The target is a DUF7352 domain-containing protein from a Bacteroidales bacterium.

Target sequence, possibly a single domain of the protein: MKKIYKYTLQIEDKQTLKLPEGSKILSVAEQNNSIVLYALVNTATENVEHVSILIHGTGHPADDVEDYTFLGTVKLYGGDLMFHVFYKKI

Starting antibody Fv, with VH and VL each numbered sequentially: VH: QVQLQQSGAELVRPGTSVKVSCKASGYDFTKYLMQWIKQRPGQGLEWIGVINPKSGNTDYNANFKGKATLTADKSSSIVYMQLSSLTSDDSAVYFCARTGPRDFDILDYWGQGTTLTVSS VL: DVVMTQTPLSLPVSLGDQASISCSSSQSLLYSDGDNYLHWYLQKPGQSPKLLIYKASNRASGVPDRFSGSGSGTYFTLKISRVEAEDLGVYFCSQSLNLDQTFGGGTKLEIK

This is the structural model for those sequences.
Amino acid sequence: MKKIYKYTLQIEDKQTLKLPEGSKILSVAEQNNSIVLYALVNTATENVEHVSILIHGTGHPADDVEDYTFLGTVKLYGGDLMFHVFYKKI
Amino acid sequence: QVQLQQSGAELVRPGTSVKVSCKASGYDFTKYLMQWIKQRPGQGLEWIGVINPKSGNTDYNANFKGKATLTADKSSSIVYMQLSSLTSDDSAVYFCARTGPRDFDILDYWGQGTTLTVSS
Amino acid sequence: DVVMTQTPLSLPVSLGDQASISCSSSQSLLYSDGDNYLHWYLQKPGQSPKLLIYKASNRASGVPDRFSGSGSGTYFTLKISRVEAEDLGVYFCSQSLNLDQTFGGGTKLEIK
């Protein structure tokens, strides 16, 4: 059975998510001044895959995103902070 | 019985490149990530990067981006690490290690290490 | 980066002594699944590191019960109840909240 799960991200330049193998990353959004990632996951597998996440603010260095897929931009704190989220399956 | 067999010691000059190999046996090579770890003499352990042998996808410690390049040959079950523009700071023992099962990412099997000496 | 700090750097003991090694982290290692992603490795002289304890308190296969790990969040302890000669070497803690693991500086367990 497949379900959509929410994963709360840390506000850090780089982090790794562990998802069920074969997950499809769907979107990012703001929730409670946090960044959340939604993925379509297979709940029947115990196998995992790793997803590298980059989060960069507007105007900050981003040379490391070249081999990543852009996922979305999230406004925090009423739009004062804009974060751009990228991912790469490892 | 899982085994990671690394290539032998290297003595090289500054400014050159070197390619270290790690041959895996005793398990399904494409189902486990492979990581590389640096240990300078008398010092701790430093993570270099990781490769998924199935896809060839990689991730690197920022300190090694541009220094280390990881590749995999599925047909031979070998992971390679190339180190470029070598300096004396690159003199160390380098380990390959397999990421362990599932969701806690331990390094459950390690190669024997490859000693790299960069001499001027 | 998650900074791992290990103490002591050197721990001289007599065989049969208790030994205690501490590891602290710059951020909590308690993950959303309720587990602490803190591990201990032993590197014997002339060998590669070998897994000893995973997820703070679980002994790896073949590890004697004189080894025990404890702690949560940002502070962790490895204890050896009766040190034997095969326990000598360098102990490293590590964190794996992300694939880019970081290691403590190591604790050398050696004979007085």

All structures here are models, and the effects on binding are predictions that no experiment has checked.

Trial 1 makes VH D103V and VL N98S, with no appreciable predicted effect. In CDR-H3, VH D103 only grazes target K18 and V48, whereas valine packs against both and hydrogen-bonds to K18 through its backbone. In CDR-L3, the shorter serine gives up the packing of VL N98 on target Q15 and T16 and its hydrogen bond to the T16 backbone. Neighboring VL L99 also loses its bond to T16. The two changes may offset each other, and the starting design remains the incumbent.

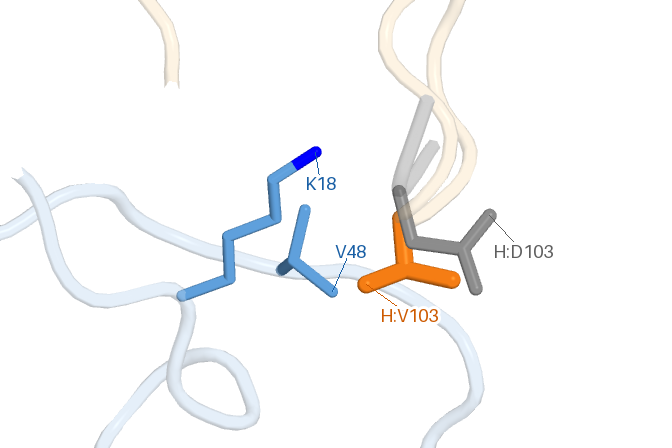
Close-up of VH D103V with target K18 and V48, showing the old side chain in gray, the new one in orange and target residues in blue. Only one of the repeated predictions is pictured each time, with dashes for its possible hydrogen bonds; some don't hold up in repeat predictions, and the text doesn't count them.

Trial 2, VL L97D/L99E, gives a predicted loss. VL 97 keeps its backbone hydrogen bond to target K18, an interaction that needs no particular side chain. VL L99, however, packs on target T16, H50 and I90, and glutamate abandons those contacts to lie near target E12. VL N98 also lets go of T16. Repulsion between the two glutamates, on top of the lost packing, is a plausible cause. Neither substitution is kept.

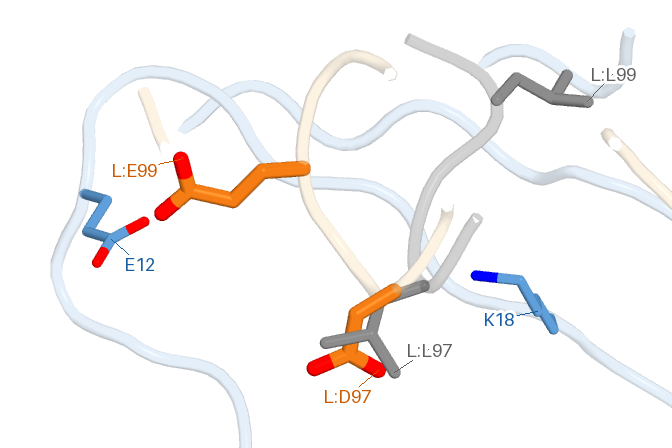
VL L99E and L97D with target E12 and K18, the old binder overlaid on the new pose.

In trial 3, the predicted effect of VH L33Q/T58I is negative. Glutamine in CDR-H1 trades the leucine's packing on target H50 for a hydrogen bond to the backbone of target I90, while VH 58 in CDR-H2 keeps its backbone bond to target K88. CDR-H3 gains contacts with target V48, E49 and H50, although VH D105 stops packing on H50. VH 33 may prefer a nonpolar side chain, but this pair cannot establish that. The incumbent stands.

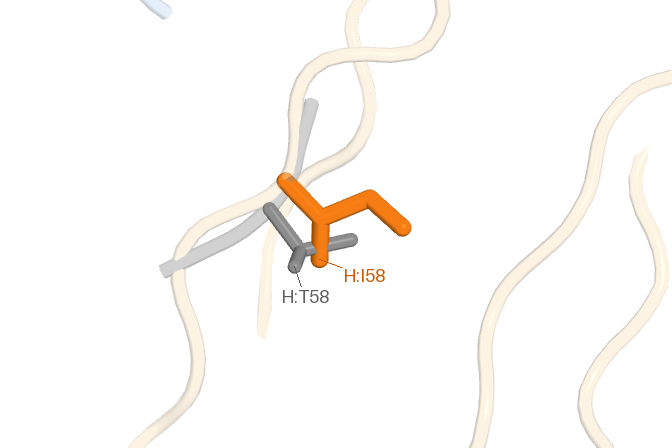
Close-up of VH T58I, with no target residue near enough to be drawn.

Trial 4 combines VH P101R/I106V with VL N98K for a predicted gain. VH P101 has no steady contact, but arginine reaches from CDR-H3 to form a salt bridge with target E21 and pack on N47. VL K98 exchanges the asparagine's contacts at target Q15 and T16 for a salt bridge with E12. VH 106 stays out of contact. Elsewhere, VL Y31 now packs on target K18 and hydrogen-bonds to its backbone, and VH L33 gains packing on target I90. Pairing long basic side chains with the target's loop glutamates probably helps, though their shares cannot be separated. This design becomes the incumbent.

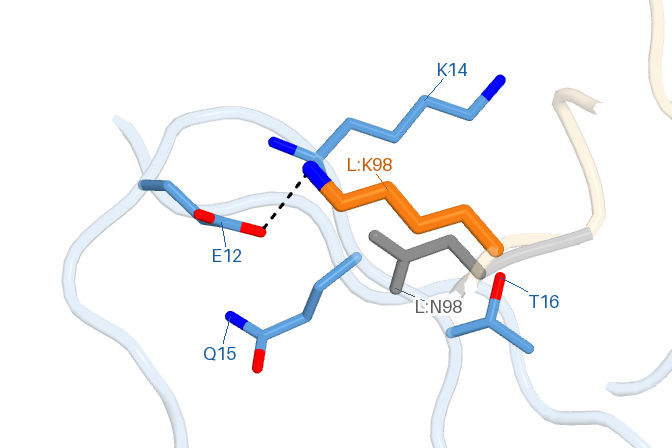
VL N98K with target E12, K14, Q15 and T16.

Trial 5 introduces VH N52D/F104D and VL Y31D/S96Y, and the predicted loss is large. VH 52 still packs on target I90 but no longer hydrogen-bonds to its backbone, consistent with aspartate lacking the amide donor of asparagine. VH 104 loses only a glancing contact with target V48. Around target K18, VL D31 makes neither of the tyrosine's contacts, VL Y96 loses the serine's backbone bond, and VL Y37 stops packing. The salt bridges to target E21 and E12 also disappear. The damage is too widespread to assign to one substitution, and all are discarded.

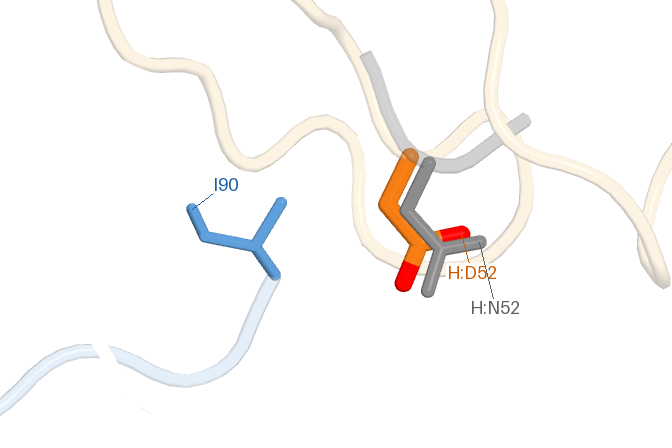
VH N52D beside target I90.

Trial 6, VL L97A/L99W, leaves predicted binding about the same. VL L97 only brushes the target in the incumbent, so alanine gives up little. Tryptophan drops the contacts of VL L99 with target T16, H50 and I90 and packs on K14 instead, while VL D100 loses its salt bridge to that lysine. The leucine's contacts therefore seem replaceable, which suggests that charge mattered in trial 2. The incumbent is unchanged.

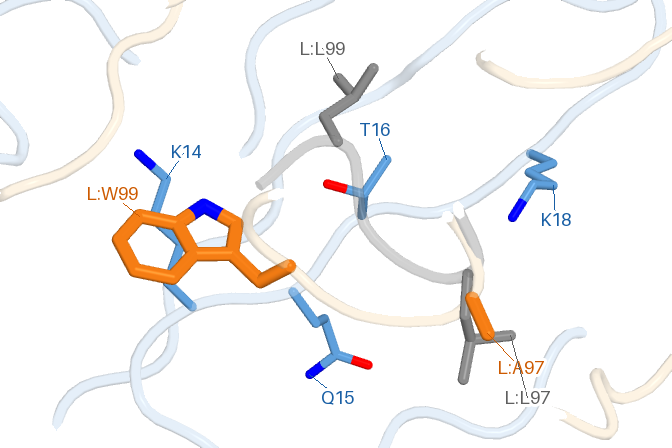
VL L99W and L97A with target K14, Q15, T16 and K18, the old binder overlaid on the new pose.

Trial 7 makes VH K31R/L33I and VL S32Q, with neither a predicted gain nor a loss. VH R31 forms a salt bridge with target E21 where lysine had no steady contact. VH I33 keeps the packing on target I90 but leaves H50. In CDR-L1, glutamine reaches farther than serine, packing on target Y7 and hydrogen-bonding to the backbone of T8. The salt bridge from VL D100 to target K14 is lost, which may cancel these additions. The set is not adopted.

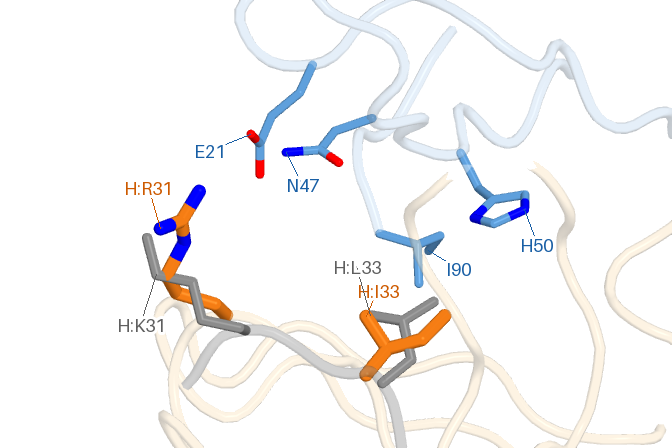
VH L33I and K31R with target E21, N47, H50 and I90.

A predicted gain follows in trial 8 from VH T58L/F104I with VL S32Q/Q101L. VL Q32 again engages target Y7 and T8, this time with the VL D100 salt bridge intact. VH L58 preserves the backbone bond to target K88, VH I104 sheds a marginal contact with target V48, and VL 101 has no steady contact before or after. The glutamine is the most visible explanation, but it brought no net benefit in trial 7, so the other substitutions may contribute indirectly. All are carried into the new incumbent.

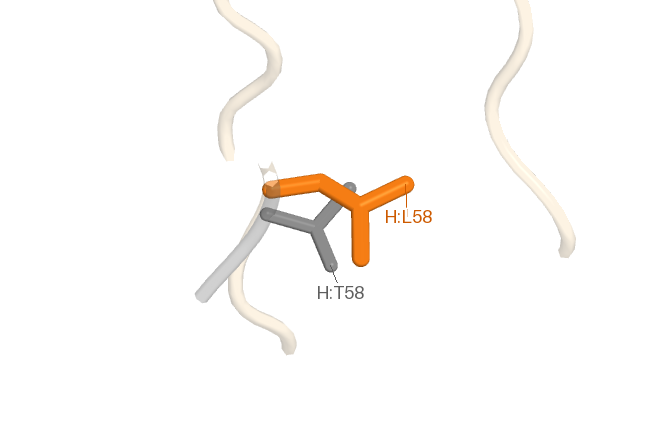
Close-up of VH T58L, with no target residue within drawing range.

For trial 9, VH L33I/D103E, the predicted effect is positive. Isoleucine again packs on target I90 without reaching H50, and VH 103 has no steady contact as either acid. VH N57 stops packing on target I90, and VH R102 on target E46. These contacts do not explain the gain, though they suggest that VH 33 can do without H50. The design takes over as the incumbent.

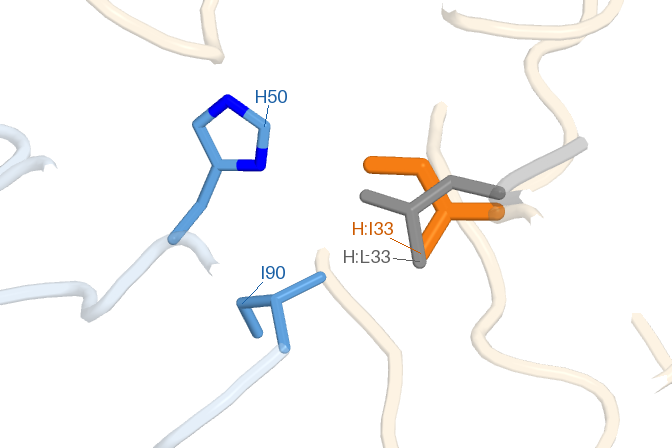
VH L33I with target H50 and I90.

Trial 10 pairs VH R101P with VL D35Y/K98L and produces a predicted loss. Proline removes the salt bridge to target E21, the packing on N47 and a backbone hydrogen bond with V48, and it has no backbone NH to donate. VL L98 packs on target Q15 but lacks the lysine's salt bridge to E12 and bond to the K14 backbone. VL 35 makes no steady contact in either form. A new salt bridge from VH D59 to target K88 apparently fails to compensate, supporting the value of the basic pair from trial 4. The incumbent stays.

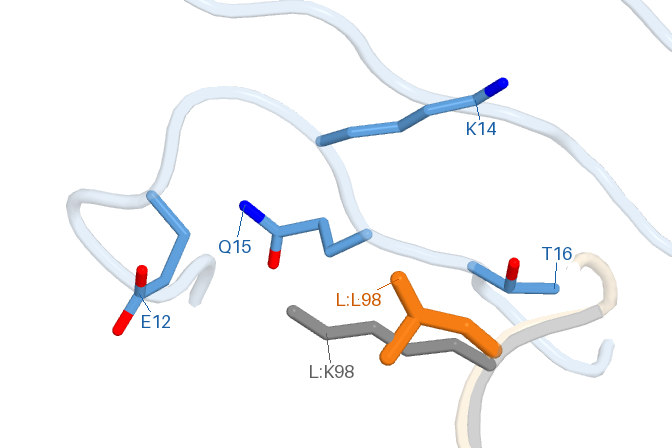
VL K98L with target E12, K14, Q15 and T16.

With VH L58T/D105E and VL Y37D/K98N, trial 11 shows a large predicted loss. VH 58 keeps its backbone bond to target K88. VH E105 retains the salt bridge to target K18 but packs on H50 instead of hydrogen-bonding to it. VL D37 replaces tyrosine packing on K18 with a salt bridge, and VL S96 loses its backbone bond to the same lysine. VL N98 returns to target Q15 and T16, giving up E12. Added negative charge may be a poor replacement for an aromatic ring against K18, although the lost E12 bridge could also matter. Nothing is retained.

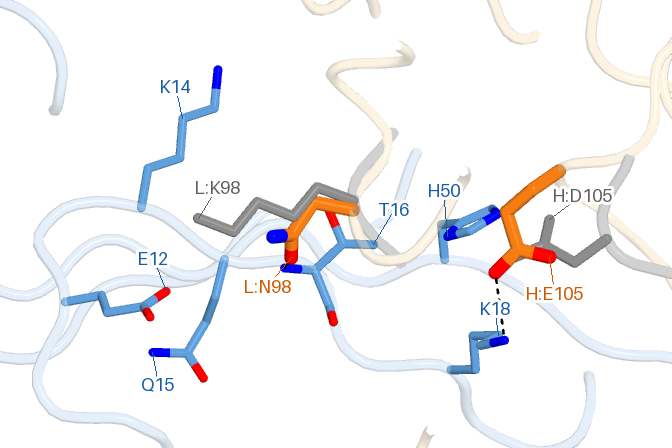
VL K98N and VH D105E with target E12, K14, Q15, T16, K18 and H50.

The predicted effect in trial 12, VH R102H with VL Y31S/S96R, is strongly negative. The shorter, mostly neutral histidine loses the arginine's salt bridge to target E46 and makes only fleeting contacts. VL S31 has no steady hold on target K18, and VL R96 gives up its backbone bond to K18 while placing a positive charge near target K14. The pose shifts, and VH R101 loses target E21, N47 and V48. Lost anchors and charge repulsion probably act together, outweighing new CDR-H2 contacts with target K88, K89 and I90. The incumbent holds.

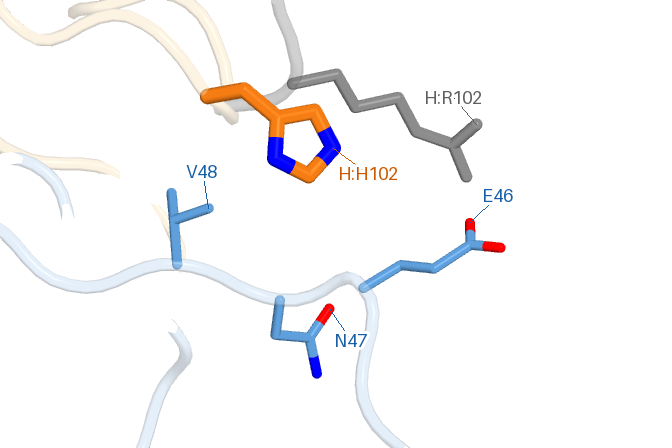
VH R102H with target E46, N47 and V48, the old binder overlaid on the new pose.

Trial 13 makes VL Y31F/Y37W, resulting in a large predicted loss. Both new rings still pack on target K18, and VL F31 also touches target L17. The hydrogen bond to the K18 backbone disappears, as expected on removing the tyrosine hydroxyl. That bond may be important, or tryptophan may be too bulky for VL 37 despite keeping contact. The pair cannot distinguish these explanations, and both tyrosines stay.

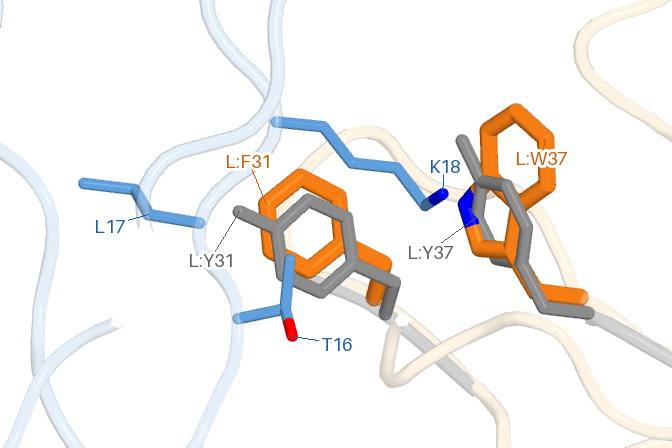
VL Y31F and Y37W with target T16, L17 and K18.

In trial 14, VL Q32A/Y37W/D100Y brings a steep predicted loss. Alanine is too short to keep the glutamine's contacts with target Y7 and T8. VL Y100 loses both the salt bridge and the packing on target K14, and VH R101 loses its backbone bond with target V48. VL W37 still packs on target K18. Its presence in another large loss makes it suspect, though the missing polar contacts offer an equally reasonable explanation. The incumbent is kept.

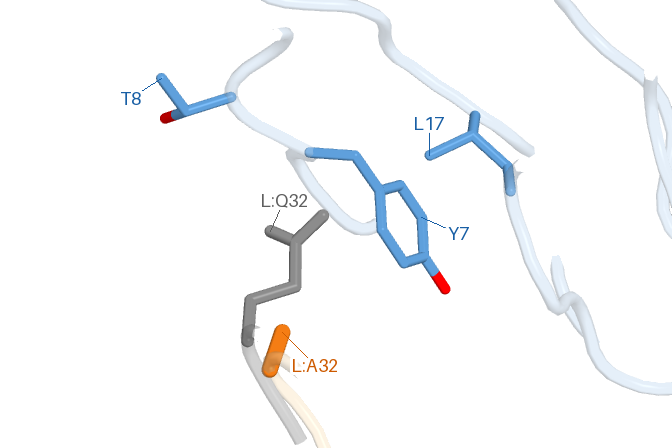
VL Q32A with target Y7, T8 and L17.

Trial 15, VH D28T/R101P with VL K98E, registers a predicted loss. VH 28 has no steady contact either way. Proline again removes the hold of VH R101 on target E21, N47 and V48. VL E98 turns the attraction to target E12 into a like-charge approach and drops the bond to the K14 backbone, while VL D100 loses its K14 salt bridge. VH R102 gains contacts with target E46 and V48, but these seem insufficient to replace the charge pairs. The substitutions are not carried forward.

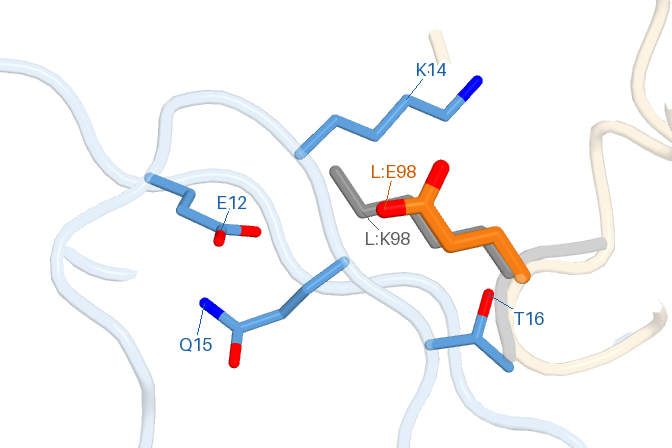
VL K98E with target E12, K14, Q15 and T16.

The best design overall is the incumbent from trial 9, carrying VH L33I/T58L/P101R/D103E/F104I/I106V and VL S32Q/N98K/Q101L. It shows a large predicted gain over the start, and its interface is modeled with confidence.

Final design: VH: QVQLQQSGAELVRPGTSVKVSCKASGYDFTKYIMQWIKQRPGQGLEWIGVINPKSGNLDYNANFKGKATLTADKSSSIVYMQLSSLTSDDSAVYFCARTGRREIDVLDYWGQGTTLTVSS VL: DVVMTQTPLSLPVSLGDQASISCSSSQSLLYQDGDNYLHWYLQKPGQSPKLLIYKASNRASGVPDRFSGSGSGTYFTLKISRVEAEDLGVYFCSQSLKLDLTFGGGTKLEIK

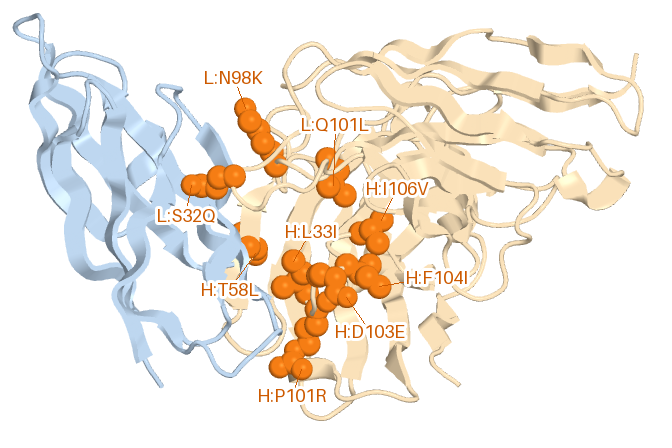
The whole final complex, with the target in pale blue, the binder in pale orange and side chains that differ from the start as orange spheres.

The predictions favor a binder that matches this target's charges locally. Long basic side chains suit its loop glutamates, with VH R101 meeting E21, VH R102 meeting E46 and VL K98 meeting E12. Aspartates suit its strand lysines, with VH D59 and VL D100 at K14, and VH D105 at K18, where it also hydrogen-bonds to H50. Target K18 appears to need tyrosine packing as well: every large predicted loss involves replacing VL Y31 or Y37, although neither is ever changed alone.

Around this core, the models favor amides that bond to the target's backbone, namely VH N52 at I90, VH N57 at K89 and VL Q32 at T8. Aliphatic side chains at VH 33, VH 50 and VL 99 cover target I90, though VL 99 tolerates tryptophan when paired with VL L97A. VH 58 and VL 96 bond through their own backbones, and bulky replacements for VL S96 appear only in large predicted losses. The predictions argue against acids at VL 98 or 99 near target E12, arginine at VL 96 near target K14, proline at VH 101, and even conservative replacement of the tyrosine pair at target K18.